Mutating a nanobody against citrate lyase acyl carrier protein

The target is citrate lyase acyl carrier protein from Bacillota, possibly a single domain of it: MNRPIKTGSAGTLESNDCLVTIEVNSDDSVIIHLESVVKARFGKQIELTIKETCEQLNLVGAIVSVNDKGALDFTIKARVETAVKRSL

The starting nanobody, numbered sequentially rather than by an antibody scheme: QVQLQESGGGLVQAGGSLRLSCAASGSTHHPSNMGWYRQAPGKEREFVAGITIAGRTKYADSVKGRFTISRDNAKNTVYLQMNSLKPEDTAVYYCAVGDSLRIRRTLDEEETYDYWGQGTQVTVSS

The two are predicted to dock like this:
């Protein structure tokens, strides 16, 4: 299992990118916060991508904040993976 | 508010099969963890099976090899295929789902699940 010990981040707030921040959580749960310029239409799909990525990484005890400016799903996945690595 | 609707329960002879379904509605998010519990008369509610958003599963030892949990994320629906049913499988079966944005990794703890269905009766006769 991968448990953050520090804040890690990846990505930017530029168009077609997303900024991902991983913070330490006090219990074993993973908390997901999403903001997105396309949230109304694609928020569920983006959340699914985030949730699947966190599960595949065996992430525990994390607060996952994603601020999306229209990133493709593979970009969101990559930013989450990198931010998690930087939080370990 | 998440609403859970179970279906597929009923009366079946020992050795038979049933498929339970539970659809989650009323949320703008996909449920994260989904699972099934059961409660027989005079017994405590017990874990049967659970599944994560990515498809990782866990089963109670008493149902391994006979029951299969699956999910359809597009429909927010979880299924329980119950084969080789025994009289001791007789119980009210409850659908359970975890919060969409607060996710626990452990599937067989009741605290993982935040919303519970009303239950569907499964009766297995000799």
């Amino acid at each position: 299992m991968n448990r953050p010990i520090k804040t890690g981040s990846a990505g930017t707030l530029e168009s077609n990118d997303c900024l991902v921040t991983i913070e330490v959580n006090s219990d074993d749960s993973v908390i997901i916060h999403l903001e997105s310029v396309v949230k109304a239409r694609f928020g569920k799909q983006i959340e699914l991508t985030i949730k699947e990525t966190c599960e595949q990484l065996n992430l525990v005890g994390a607060i996952v904040s994603v601020n999306d400016k229209g990133a493709l799903d593979f970009t969101i996945k990559a930013r989450v993976e990198t931010a998690v690595k930087r939080s370990l | 508010q998440v609403q859970l609707q179970e279906s597929g329960g009923g009366l079946v002879q020992a050795g038979g099969s049933l498929r339970l379904s539970c659809a989650a509605s009323g949320s703008t998010h996909h449920p994260s963890n989904m699972g099934w519990y059961r409660q027989a008369p005079g017994k405590e509610r017990e874990f049967v099976a659970g599944i994560t958003i990515a498809g990782r599963t866990k089963y109670a030892d008493s149902v391994k090899g006979r029951f299969t949990i699956s999910r359809d994320n597009a429909k927010n629906t979880v299924y329980l295929q119950m084969n080789s049913l025994k009289p001791e499988d007789t119980a009210v079966y409850y659908c359970a789902v975890g919060d969409s944005l607060r996710i626990r990794r452990t599937l067989d703890e009741e605290e993982t699940y935040d919303y519970w269905g009303q239950g569907t009766q499964v009766t297995v006769s000799s």

Every structure and binding outcome here is predicted, and nothing has been measured.

Round 1. Would you keep the binder mutation P31→F, in CDR1, or drop it?

Result: Drop it; predicted binding falls far below that of the starting design, our first reference. Neither proline nor phenylalanine makes steady contact with the target, although the binder's L101 loses its packing against target E47. The cost may be indirect: proline restricts the backbone and could be holding CDR1 in a useful shape.

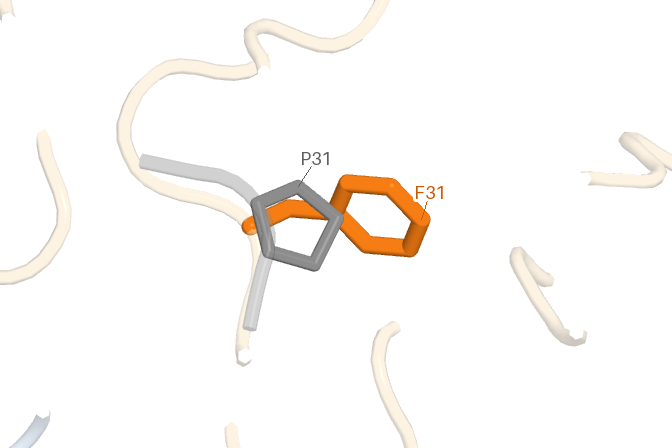
P31→F has no target residue near enough to draw; close-ups show the old side chain in gray, the new one in orange and target residues in blue. The close-ups each come from a single predicted structure, whose polar contacts are dashed; the discussion ignores those that don't recur across predictions.

Round 2. How would you rate H29→L, also in CDR1?

Result: Harmful, most likely, with a large predicted loss. The histidine hydrogen-bonds to E47 on the target's helix, whereas leucine can only rest against it. Binder L101 also loses touch with that glutamate. A carboxylate probably needs a polar partner here, and the reference keeps its histidine.

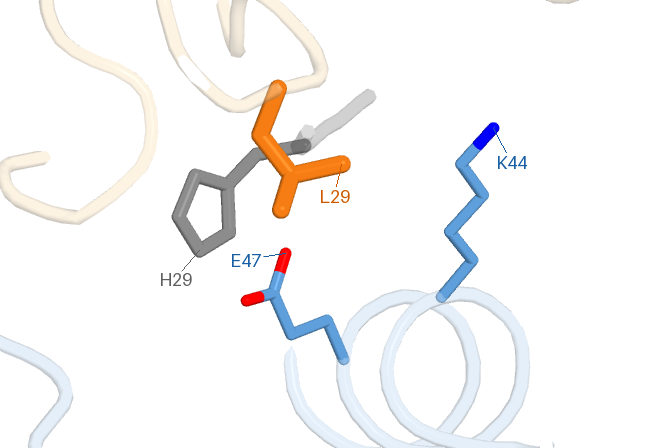
H29→L beside target K44 and E47.

Round 3. Thinking about R105→Q in CDR3: is it worth it?

Result: Probably not; binding is predicted to fall. Glutamine still lies against target M1, N58 and V60, but trades arginine's hydrogen bond to N58 for one to the backbone of L59. New contacts elsewhere do not make up the difference. Arginine's reach and positive charge may suit this acidic target better, so it stays.

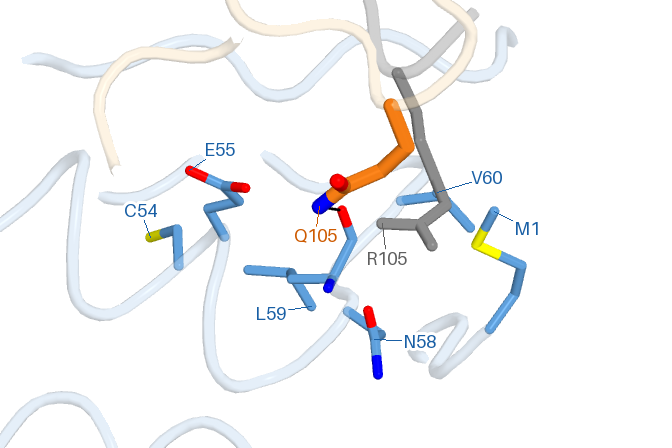
R105→Q among target M1, E55, N58, L59 and V60.

Round 4. Would you keep or drop L101→K in CDR3?

Result: Drop it; modelled binding suffers badly. The main-chain hydrogen bond with target I32 survives, but leucine's packing against I32 and E47 disappears. Lysine forms no salt bridge with that glutamate either, so it seems to give up a hydrophobic fit and bring an unpaired charge in exchange.

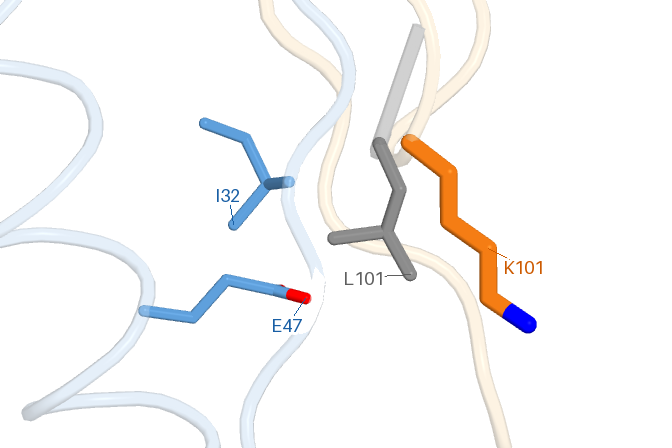
L101→K with target I32 and E47.

Round 5. How does T28→D in CDR1 rate as a change to binding?

Result: Beneficial, most likely; predicted binding improves, and this becomes the reference. Both side chains only graze target K44, and binder R102 loses its packing against target I31, so the contacts do not explain the gain. A longer-range attraction between the aspartate and the lysine is one possibility.

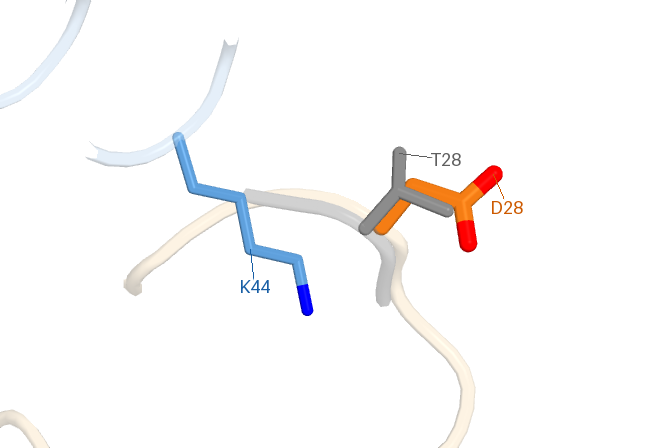
T28→D near target K44.

Round 6. Is it worth rewriting a stretch of CDR3 with I103→Y/R104→S/R105→P?

Result: Probably not; a steep fall in binding is predicted, and the reference stands. Tyrosine retains the backbone bond to target V30, and position 104 only brushes target S29 either way. Proline touches target D28 and V60 but gives up arginine's contacts with M1 and N58. That loss, a constrained backbone or tyrosine's bulk could each contribute, and this round cannot separate them.

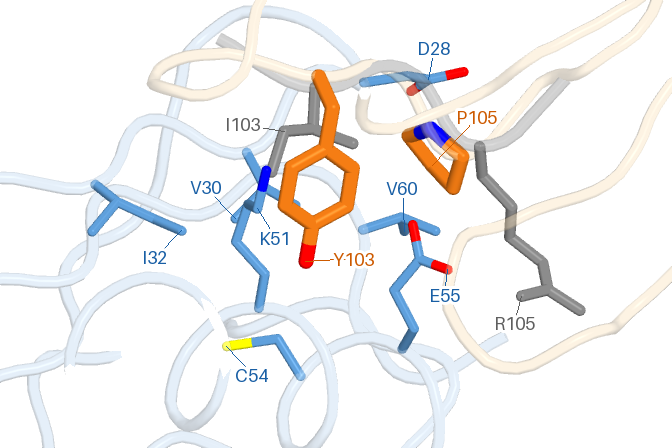
I103→Y and R105→P with target residues including D28, V30, K51 and V60.

Round 7. Does R102→S in CDR3 get kept or dropped?

Result: Dropped; binding is expected to weaken sharply. Arginine forms a salt bridge with target D27 and lies along S29 in the same loop. Serine is short and uncharged, and merely skims target S29, V30 and I31. CDR1 picks up contacts with the helix, but they apparently cannot replace the charge pair.

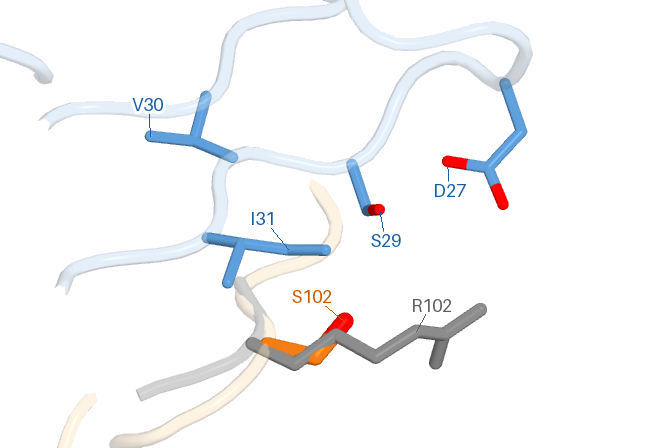
R102→S alongside target D27, S29, V30 and I31.

Round 8. What rating would you give T52→R/S100→Y/L101→Y, spanning CDR2 and CDR3?

Result: Harmful, most likely, and by a wide predicted margin, so none is carried forward. The new arginine makes a salt bridge to target E55, but binder R56 loses its own bridge to that residue. Both tyrosines preserve the backbone hydrogen bonds, while position 101 stops packing against target I32. Competition for the glutamate and poorly fitting rings are both plausible causes.

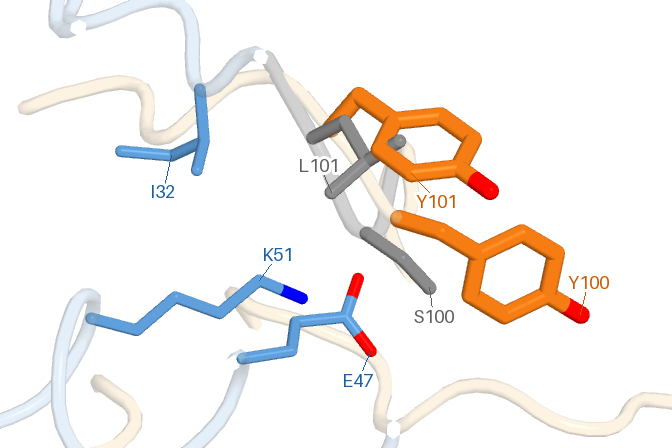
S100→Y and L101→Y with target I32, E47 and K51.

Round 9. What about I53→F in CDR2: worth making?

Result: Probably not; computed binding drops a long way, and isoleucine stays. It nestles against L48, K51 and E52 on the target's helix, while phenylalanine touches only L48. The binder also loses its hydrogen bond from H29 and its salt bridges from R56 and R102, which suggests that the ring shifts how the whole nanobody sits.

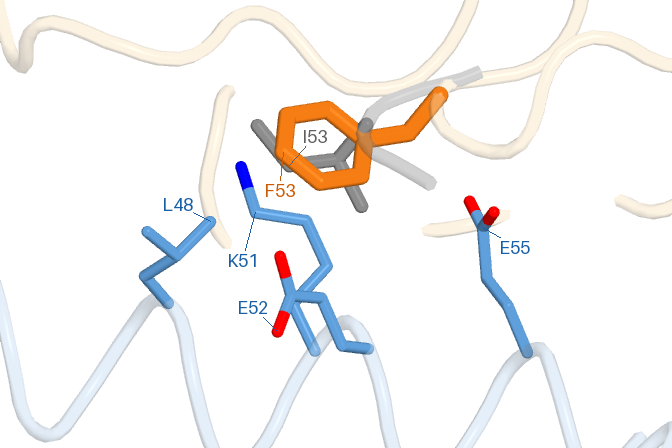
I53→F against target L48, K51, E52 and E55.

Round 10. Would you keep the CDR3 variant S100→D/L101→F/I103→T or drop it?

Result: Drop it; predicted binding is far poorer. In the reference, these positions make backbone hydrogen bonds to target K51, I32 and V30, and the leucine and isoleucine add packing. The variant cannot be placed reliably on the target, so its contacts are unknown and no single mutation can be blamed.

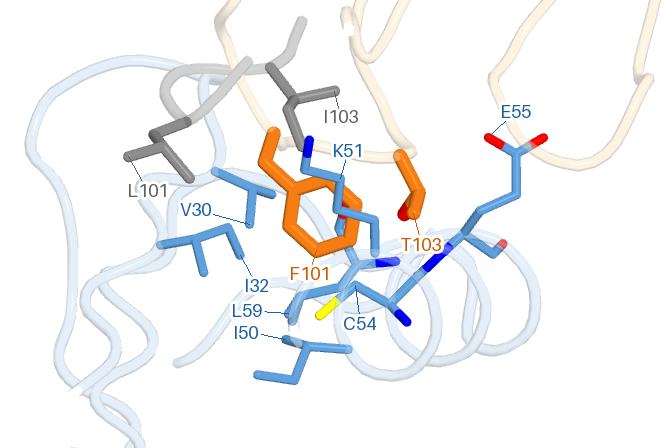
L101→F and I103→T, laid onto the reference's pose, with target residues including V30, I32 and K51.

Round 11. How would you rate A54→N in CDR2?

Result: Neutral, most likely; predicted binding is about the same, and the reference is unchanged. Alanine touches target E55. Asparagine does too, while also packing against target E52 and hydrogen-bonding to its backbone. The cost of stripping water from the amide may offset those additions.

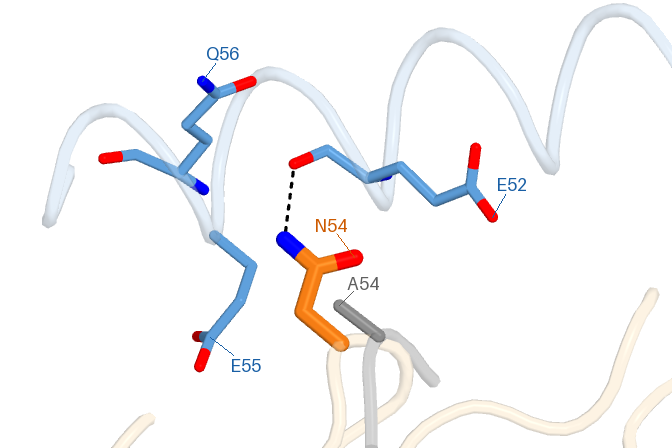
A54→N beside target E52, E55 and Q56.

Round 12. Thinking about T52→S in CDR2: worth it?

Result: Probably, yes. A gain in binding is predicted, and serine joins D28 in the reference. Its hydroxyl maintains the hydrogen bond to target E55, while threonine's packing against that residue goes away. Removing the methyl group may let the hydrogen bond settle into a better geometry, though the contacts alone do not show this.

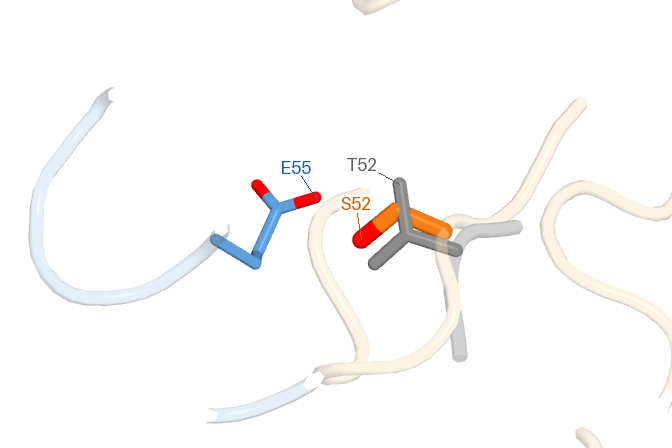
T52→S with target E55.

Round 13. Keep or drop H30→F/A54→N/L101→I, with a mutation in each CDR?

Result: Keep it; modelled binding improves, and all three enter the reference. Phenylalanine retains histidine's contacts with target K44 and K51, adding packing against L48 and a backbone hydrogen bond to E47. Asparagine again reaches the backbone of target E52. Isoleucine holds the main-chain bond to target I32 and moves its packing to I31, while binder S100 loses its bond to target K51.

Better hydrophobic contact is a reasonable explanation. A54→N alone is neutral in round 11, but that is a different background, so the credit belongs to the set.

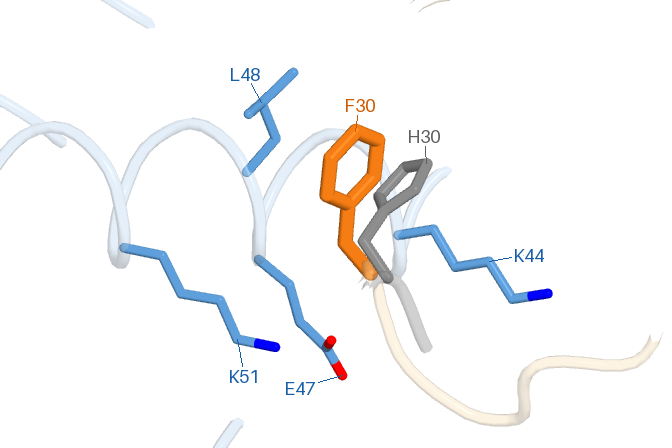
H30→F against target K44, E47, L48 and K51.

Round 14. How does S32→T in CDR1 rate?

Result: Harmful, most likely; predicted binding declines, so serine remains. Serine hardly reaches target K51 and threonine hydrogen-bonds to it, but binder F30 loses its packing against target K44. The branched side chain may nudge CDR1 out of place at a cost greater than the new bond repays.

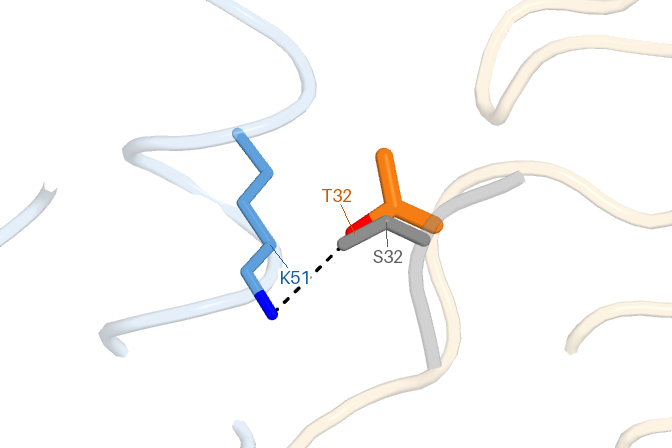
S32→T near target K51.

Round 15. Is I103→F in CDR3 worth a try?

Result: Probably not; a large loss of binding is expected, and the reference holds. Phenylalanine preserves the backbone bond to target V30 and the packing against I32 and K51, and adds packing against V30. CDR3 gains other contacts too. However, binder S27 and F30 lose backbone bonds to target K44 and E47 respectively, and binder I53 comes away from target K51. The ring seems to fit at the other loops' expense.

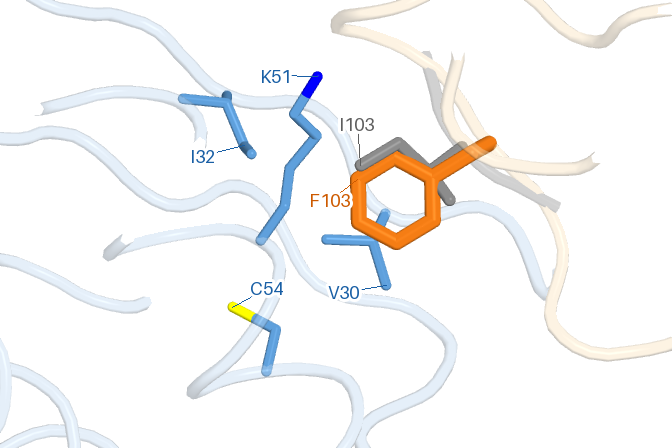
I103→F among target V30, I32, K51 and C54.

Round 16. Would you keep or drop S52→Y/N54→G/R105→E, across CDR2 and CDR3?

Result: Drop it; predicted binding suffers heavily. In the reference, all three positions touch target E55: serine by a hydrogen bond, asparagine by packing and arginine by a salt bridge. No trustworthy pose emerges for the variant, so explanations are tentative. Tyrosine could crowd the site, glycine removes a side chain, and glutamate could repel the target's carboxylate.

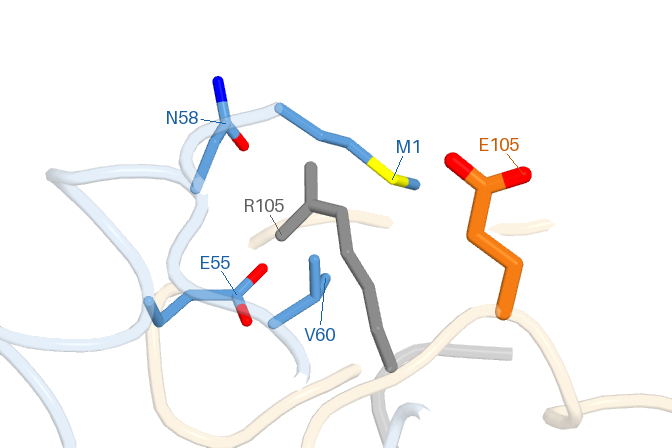
R105→E with target M1, E55, N58 and V60.

The best design overall carries T28→D/H30→F/T52→S/A54→N/L101→I. Its interface is confidently modelled, and it is predicted to bind far better than the starting nanobody.

Its sequence: QVQLQESGGGLVQAGGSLRLSCAASGSDHFPSNMGWYRQAPGKEREFVAGISINGRTKYADSVKGRFTISRDNAKNTVYLQMNSLKPEDTAVYYCAVGDSIRIRRTLDEEETYDYWGQGTQVTVSS

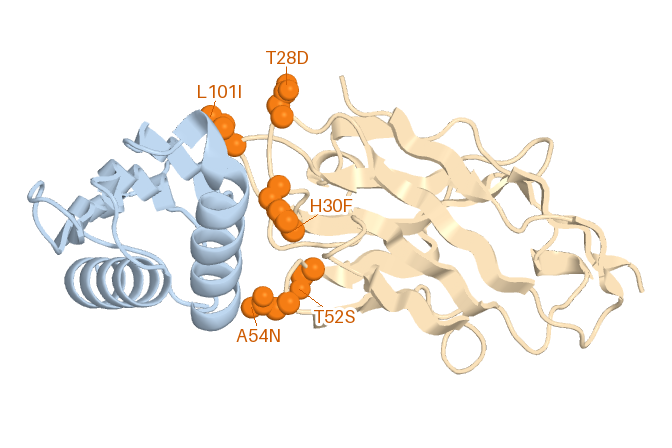
The whole final complex, with the target in pale blue, the binder in pale orange and the side chains that differ from the start as orange spheres.

So what does this target want from a binder? Along its strand, the predictions favor a CDR3 whose positions 101 and 103 pair backbone to backbone with target I32 and V30 and carry aliphatic side chains, isoleucine in the best design. Arginines complete that grip, with binder R102 reaching target D27 and binder R105 meeting target M1, E55, N58 and V60.

Along the helix, they favor histidine at binder position 29 to hydrogen-bond with target E47, and isoleucine at 53 against target L48, K51 and E52. Target E55 is well served by a small hydroxyl at binder position 52 and by binder R56. Aspartate is preferred to threonine at binder position 28, while F30 and N54 are supported only as part of a set with I101.

The predictions argue against phenylalanine at binder positions 31, 53 or 103, leucine at 29, threonine at 32, lysine at 101, and giving up the arginines at 102 or 105. They also favor judging a mutation across the whole interface, since a contact gained in one loop can come with contacts lost in another.